Changes to a minibinder against the bacterial UPF0235 protein PYK22_02416

Target sequence: MIRFTERAGDLLFEVRVVPRAARSRIVGEQAGALRVQLAAPPVDGAANEELVRVLAEALGVSPSAIEIVRGEKSRVKQIRVRGFDGGEKLQRLAASNARR

Starting binder sequence: DEIRERIERIIDILFDINEKLYDMIDYLEERQEEEGSEEIEEMIEILEEMVDILYRMKQRLFALL

Backbone model:
Amino acid sequence: MIRFTERAGDLLFEVRVVPRAARSRIVGEQAGALRVQLAAPPVDGAANEELVRVLAEALGVSPSAIEIVRGEKSRVKQIRVRGFDGGEKLQRLAASNARR
Amino acid sequence: DEIRERIERIIDILFDINEKLYDMIDYLEERQEEEGSEEIEEMIEILEEMVDILYRMKQRLFALL
Repeated sequence: MIRFTERAGDLLFEVRVVPRAARSRIVGEQAGALRVQLAAPPVDGAANEELVRVLAEALGVSPSAIEIVRGEKSRVKQIRVRGFDGGEKLQRLAASNARR
Repeated sequence: DEIRERIERIIDILFDINEKLYDMIDYLEERQEEEGSEEIEEMIEILEEMVDILYRMKQRLFALL
């Protein structure tokens, strides 16, 4: 199960990034965090921009609604999705992509 | 605001520990796939409990900011 917090209409949860993957995609849940593979190398802001794009597409929100609140330089990041009450959608996303 | 700065530093340390715990869990999960054992499974469970504790600690510290 993904750990999430709802705060003033926003959803907060943690992501664990796995860099240098063959393609960027959500790969399930790991110890309460959403596990996300990114094809981009972990340099500059490119990986963070790709993370935002992948999450926005998966959650069905604008990239501008997603903020990396903490851990910009870490592979463990806290994410805020503004104006989003989709904790159930987050759980379904993690479960439907859980393989292996 | 000296207190706030110290709390933020603690939070950063917790994120660093979190990253190391996930790296170790990945390593043990690979070992479990190759040579599964009750000891490896127990180690993974302990590390996952530590990740949960760190998450709760971070949330409580965030509430102070």

Every structure and binding outcome described here is a computed prediction, not a measurement.

1. Problem: How does the starting binder fare with E8->S and N18->S in helix 1 and Y55->W in helix 2? Solution: The mutant ranks better and becomes the current lead. Binder S8 hydrogen-bonds to target R70, which also gains packing from binder I11 and a salt bridge from binder D12. The larger ring at 55 keeps target R3 and E14, trading a hydrogen bond to T5 for packing against F4. These gains may outweigh the loosened contact between binder position 18 and target V76, though no single change can be credited.

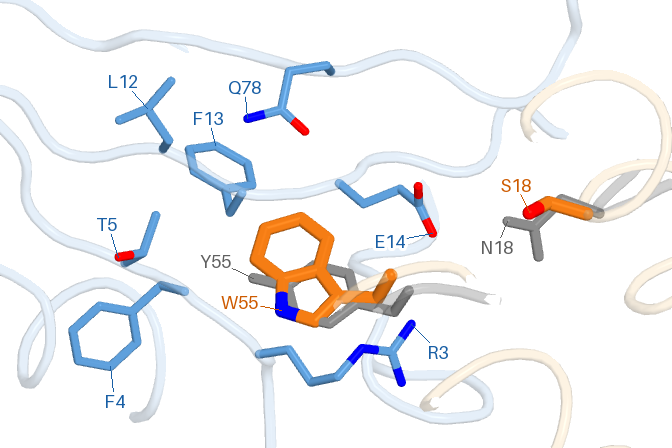
Y55->W and N18->S with target R3, F4, T5 and E14, showing old side chains in gray, new ones in orange and target residues in blue. These views use one predicted model apiece and draw its polar contacts as dashes; the discussion ignores those that don't recur across predictions.

2. Problem: What follows from R9->K in helix 1 with R60->E and F62->I in helix 2? Solution: The set is predicted to be neutral, so the lead stays. Binder positions 9 and 60 make no lasting target contact. Binder F62 lay against target V69, R70 and Q78, whereas the smaller isoleucine only grazes that area, suggesting that the ring is dispensable.

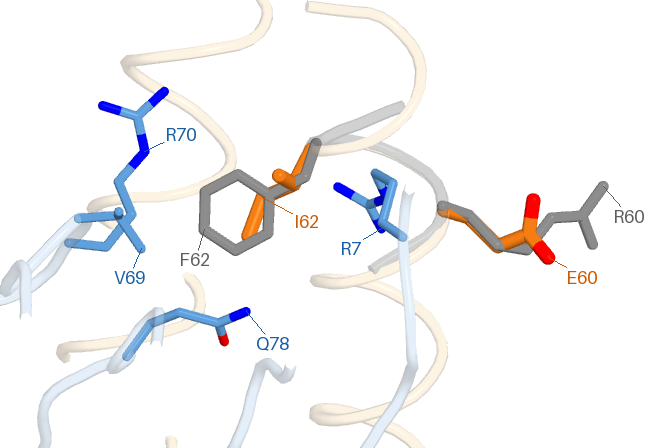
F62->I and R60->E, with target R7, V69, R70 and Q78.

3. Problem: Where does a mutant with L21->V, Y22->K and W55->Y rank? Solution: It ranks far worse, and no reliable bound arrangement emerges. In the lead, binder Y22 hydrogen-bonds to target E14 and rests against R16, A31, A33 and V76, while binder L21 has no stable contact. Altering both aromatic residues may remove too much packing, and lysine may sit poorly near target arginines.

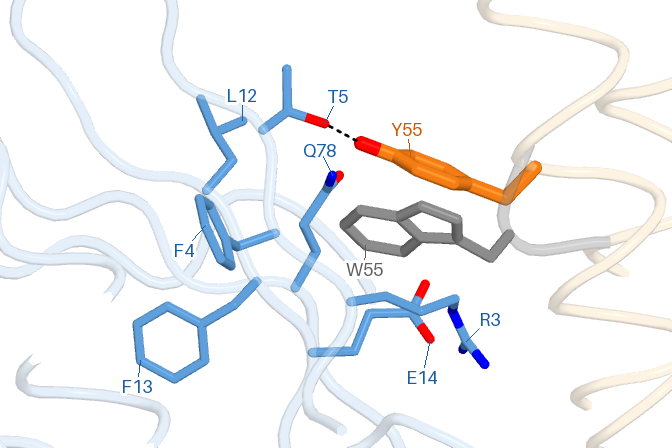
W55->Y, with target R3, F4 and E14.

4. Problem: What is the effect of I25->L in helix 1 plus Q59->V and F62->I in helix 2? Solution: Computed binding goes up sharply, making this the current lead. Binder L25 still only brushes target Q30 and A31. Position 59 exchanges a hydrogen bond to target Q78 for light contact with L12 and Q78, and binder I62 leans on target R70. Elsewhere, binder F15, Y22 and W55 gain packing against target G71, E14 and L12 respectively, although W55 leaves target F4. Smaller side chains on helix 2 may let these rings settle more closely.

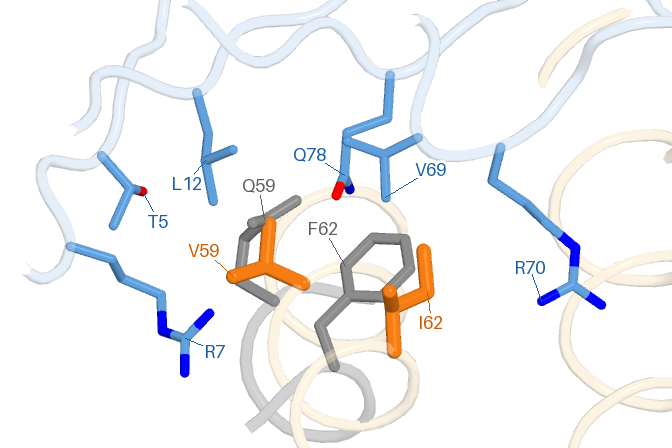
F62->I and Q59->V, with target L12, V69, R70 and Q78.

5. Problem: How does the lead respond to E33->W in helix 1, E48->F in helix 2 and L65->E at its tail? Solution: The changes are predicted to be strongly deleterious, and the binder cannot be placed with confidence. Binder E48 and L65 only skimmed target A31 and R70 respectively, and binder E33 had no regular partner, so the contacts do not explain the loss.

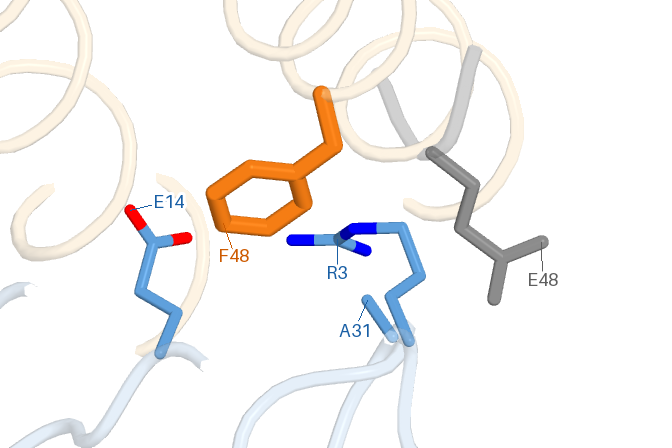
E48->F with target A31, the mutant overlaid on the earlier design's pose.

6. Problem: What happens when helix 1 takes D12->N, F15->D and E29->L? Solution: Computed binding goes down steeply. Binder F15 covered target R70, G71, V76 and K77; aspartate gives up that packing and brings a negative charge near target E14. Binder N12 reduces the salt bridge with target R70 to a hydrogen bond, and binder L29 loses a hydrogen bond to target Q30. The missing ring and the poorer charge match are both plausible causes.

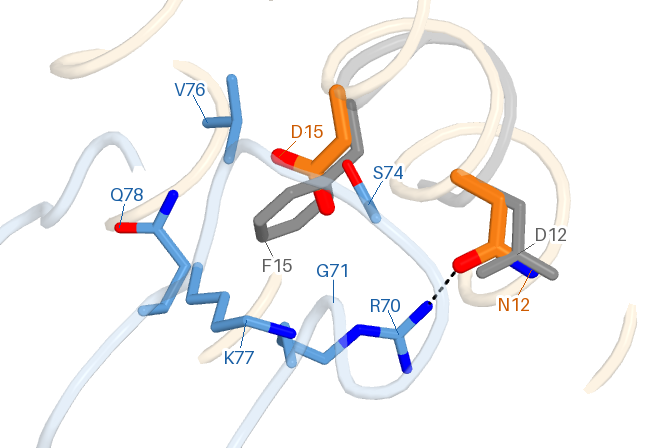
F15->D and D12->N, with target R70, G71, V76 and K77.

7. Problem: How do S8->E, W55->Y and V59->M compare with the current lead? Solution: The mutant ranks far worse. Binder E8 replaces hydrogen bonding to target R70 with a salt bridge, and binder M59 reaches target T5, L12 and Q78. Tyrosine at 55 hydrogen-bonds to target T5 but no longer covers L12, F13 or Q78. The new contacts apparently cannot make up for those given up.

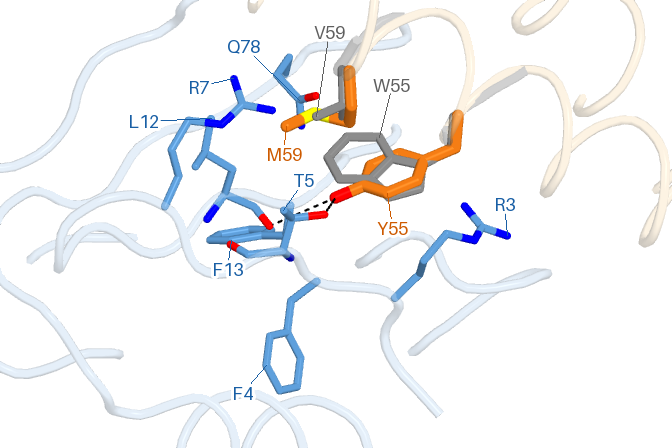
W55->Y and V59->M, with target T5, L12, F13 and Q78.

8. Problem: What do D1->S at the binder's start, R9->K in helix 1 and E48->K in helix 2 do? Solution: They are predicted to be beneficial and are carried forward in the new lead. Positions 1 and 9 have no persistent target contact, and position 48 grazes target A31 before and after. The binder becomes less negative, but its contacts offer no explanation for the gain.

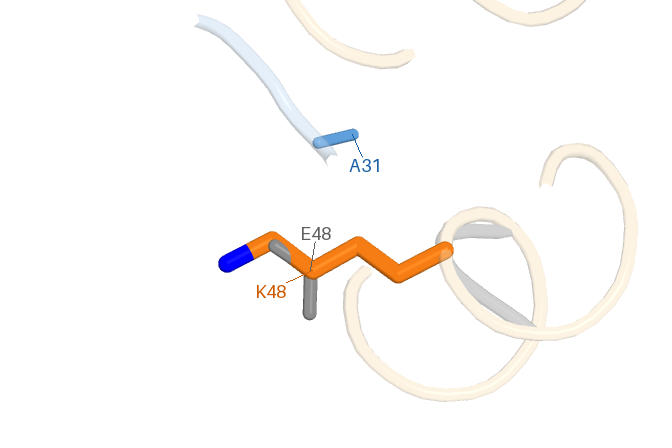
E48->K, with target A31.

9. Problem: How does the binder fare with F15->L in helix 1 and K58->G and A63->L in helix 2? Solution: It ranks far below the lead. Binder L15 retains target R70, V76 and Q78 but misses G71 and K77. Glycine at 58 removes a salt bridge to target E14 and may destabilize the helix, while binder D12 loses its bridge to target R70. New packing of binder L63 against target R7 and L12 seems insufficient compensation.

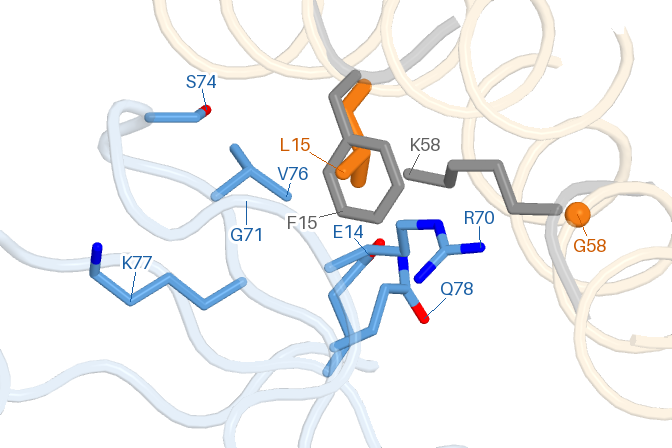
F15->L and K58->G, with target E14, R70, G71, V76 and K77.

10. Problem: What results from E19->D and Y22->L in helix 1, together with W55->F? Solution: Computed binding goes down. Binder D19 keeps the salt bridge to target R75 and adds one to R16. However, binder L22 cannot make tyrosine's hydrogen bonds to target R3 and E14, and binder F55 gains target F4 but loses L12 and Q78. The losses at 22 and 55 probably outweigh the added charge pairing.

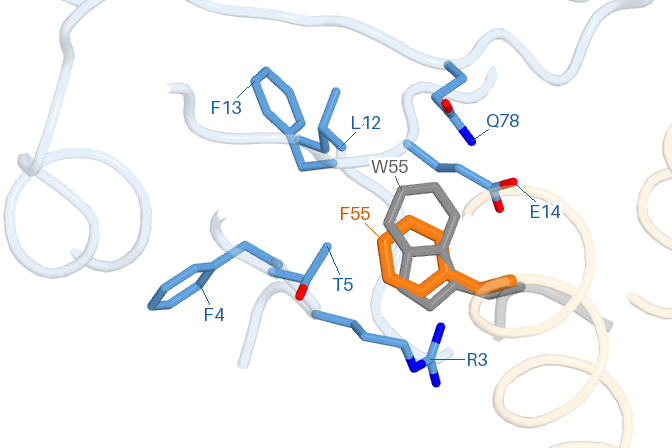
W55->F, with target R3, F4, L12, F13, E14 and Q78.

11. Problem: What is predicted for S18->I, E19->Q and E29->N, all in helix 1? Solution: The mutant ranks far worse and yields no trustworthy complex. Binder E19 had a salt bridge to target R75, which neutral glutamine cannot form. Isoleucine might also crowd target V76, which binder S18 only brushed, while binder E29 had little contact to lose. Both explanations remain tentative.

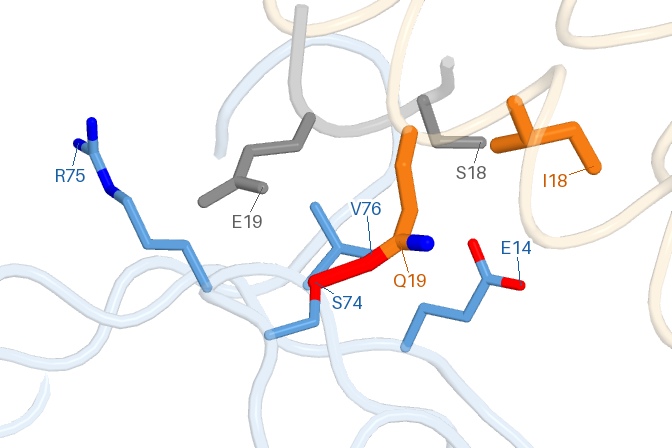
E19->Q and S18->I, with target E14, S74, R75 and V76.

12. Problem: Where do F15->D in helix 1 and D52->E and V59->K in helix 2 leave the binder? Solution: Predicted binding falls greatly, and the binder sits differently on the target. Binder D15 now lies by target A21 and A22, binder E52 pairs with target R20 instead of R3, and binder K59 has no stable partner. As in mutant 6, replacing the ring at 15 with a charge may remove an anchor.

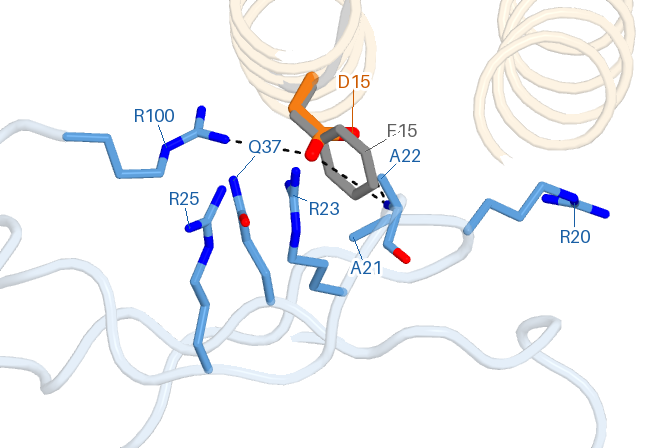
F15->D with target R20, A21 and A22, the old binder overlaid on the new pose.

13. Problem: How does the combination Y22->R, D52->E and K58->Y rank? Solution: It ranks much worse than the lead. Binder R22 forms a salt bridge with target E14 but approaches the like-charged target R3. Binder positions 52, 58 and 19 lose their bridges to target R3, E14 and R75 respectively. Disrupted charge pairing across both helices is a likely explanation.

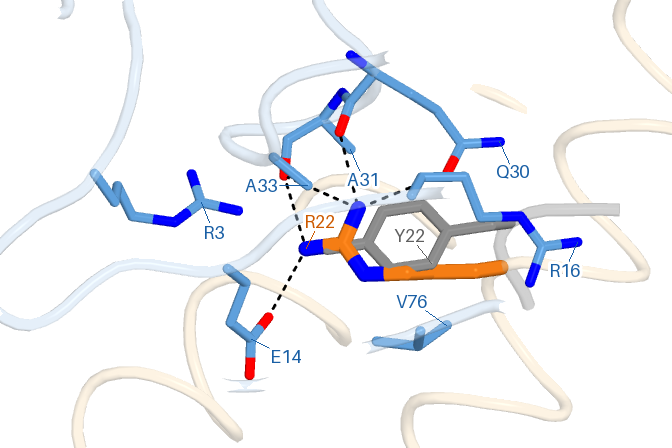
Y22->R, with target R3, E14, Q30, A31 and V76.

14. Problem: What comes of Y22->A and E29->L in helix 1 with V51->S in helix 2? Solution: The set is predicted to be deleterious. Binder A22 still touches target R16 but gives up tyrosine's contacts with R3, E14, A33 and V76, and binder L29 loses a faint contact with target Q30. New hydrogen bonds from the binder backbone at 22 and 51 apparently do not replace the ring and its hydroxyl.

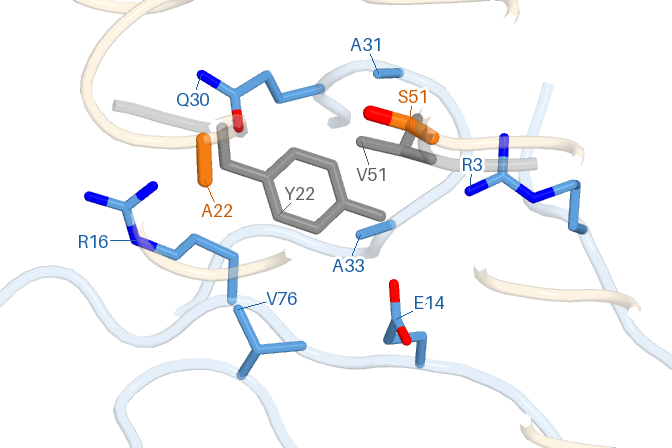
Y22->A and V51->S, with target R3, E14, R16, A33 and V76.

15. Problem: What is the effect of D23->W and D26->Q in helix 1 alongside W55->T? Solution: Computed binding goes down by a wide margin. Binder D23 paired with target R16 and R75, and binder D26 with target R16 and R35; their neutral replacements lose all these salt bridges. Binder T55 hydrogen-bonds to target R3 and E14 but leaves L12, F13 and Q78. Either loss could contribute.

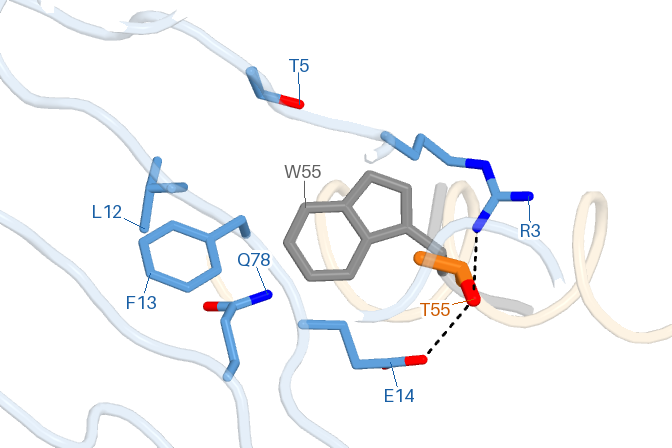
W55->T, with target R3, L12, F13, E14 and Q78.

16. Problem: How does the lead respond to L21->V in helix 1 with R56->K and V59->M in helix 2? Solution: This mutant ranks worse. Binder positions 21 and 56 have no regular target partners, and binder M59 packs more fully against target L12 and Q78 than valine did. The contacts do not explain the decline; valine's lower helix propensity at 21 is one possibility.

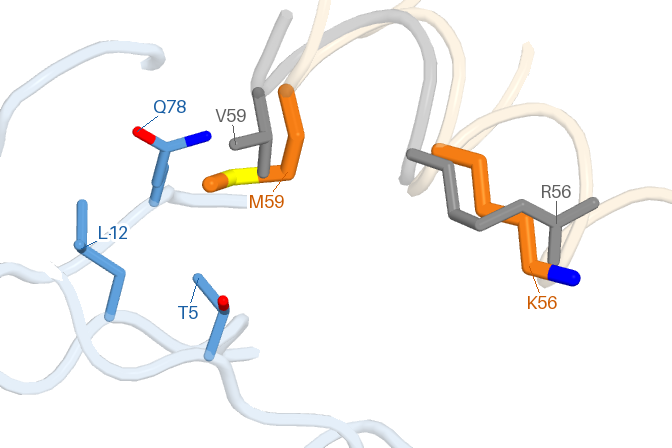
V59->M and R56->K, with target T5, L12 and Q78.

17. Problem: What happens with E29->Y, V51->A and W55->M? Solution: They are predicted to be strongly deleterious. Binder Y29 settles against target Q30, and binder A51 only skims target A31. Flexible methionine at 55 keeps target R3, F13 and E14 but loses L12 and Q78. Binder Y22 also loses its hydrogen bond to target R3, which now lies near the like-charged binder R56. Tryptophan may therefore help organize its neighbors' contacts.

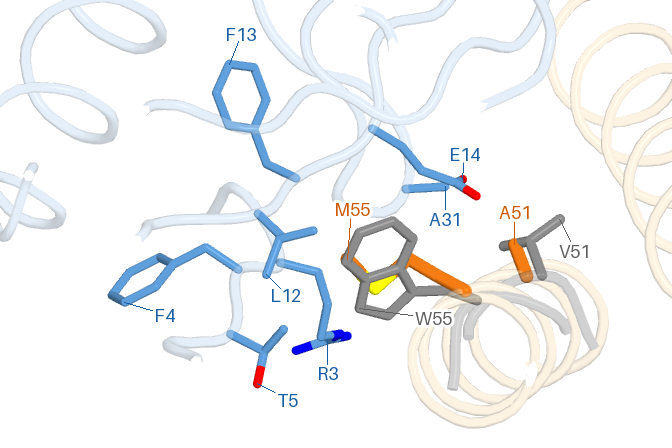
W55->M and V51->A, with target R3, L12, F13, E14 and A31.

The best design overall is mutant 8, which ranks far better than the start and has a confidently predicted interface. It carries E8->S, N18->S and Y55->W from mutant 1, I25->L, Q59->V and F62->I from mutant 4, and its own D1->S, R9->K and E48->K.

Final binder sequence: SEIRERISKIIDILFDISEKLYDMLDYLEERQEEEGSEEIEEMIEILKEMVDILWRMKVRLIALL

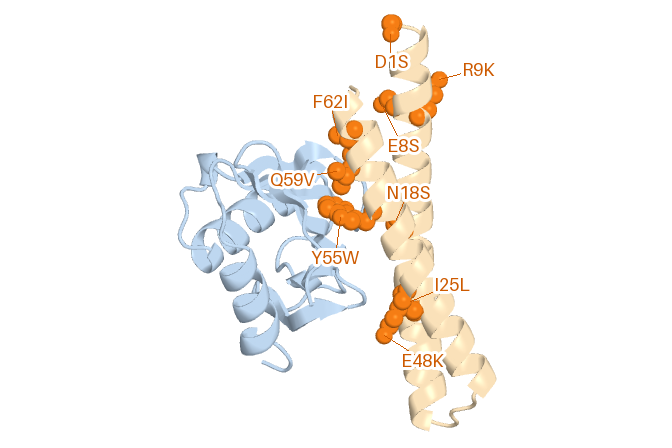
The final complex, with the target pale blue, the binder pale orange and side chains that differ from the start as orange spheres.

For this target, the predictions favor aromatic side chains laid across its strands. Binder F15 covers target R70, G71 and V76 to Q78. Binder Y22 combines packing on target E14, R16, A33 and V76 with hydrogen bonds to R3 and E14. Binder W55 spans target R3, L12, F13, E14 and Q78. Every mutant replacing one of these ranks worse, although the changes always come in groups, so individual preferences are inferences.

Around the rings, the predictions favor complementary charges: binder D12 for target R70, binder E19, D23 and D26 for the target's R16, R35 and R75 cluster, binder D52 for target R3, and binder K58 for target E14. Target R70 also takes hydrogen bonds from a small serine at binder position 8 and packing from isoleucines at 11 and 62. The best-ranked designs keep binder positions 18 and 59 compact, with serine and valine.

The predictions argue against shrinking the aromatic anchors, placing a charge at binder position 15 or 22, and neutralizing the salt-bridging residues. Extra bulk at the rim does not rescue such losses in the mutants tried, and positions with little target contact can still shift the ranking either way.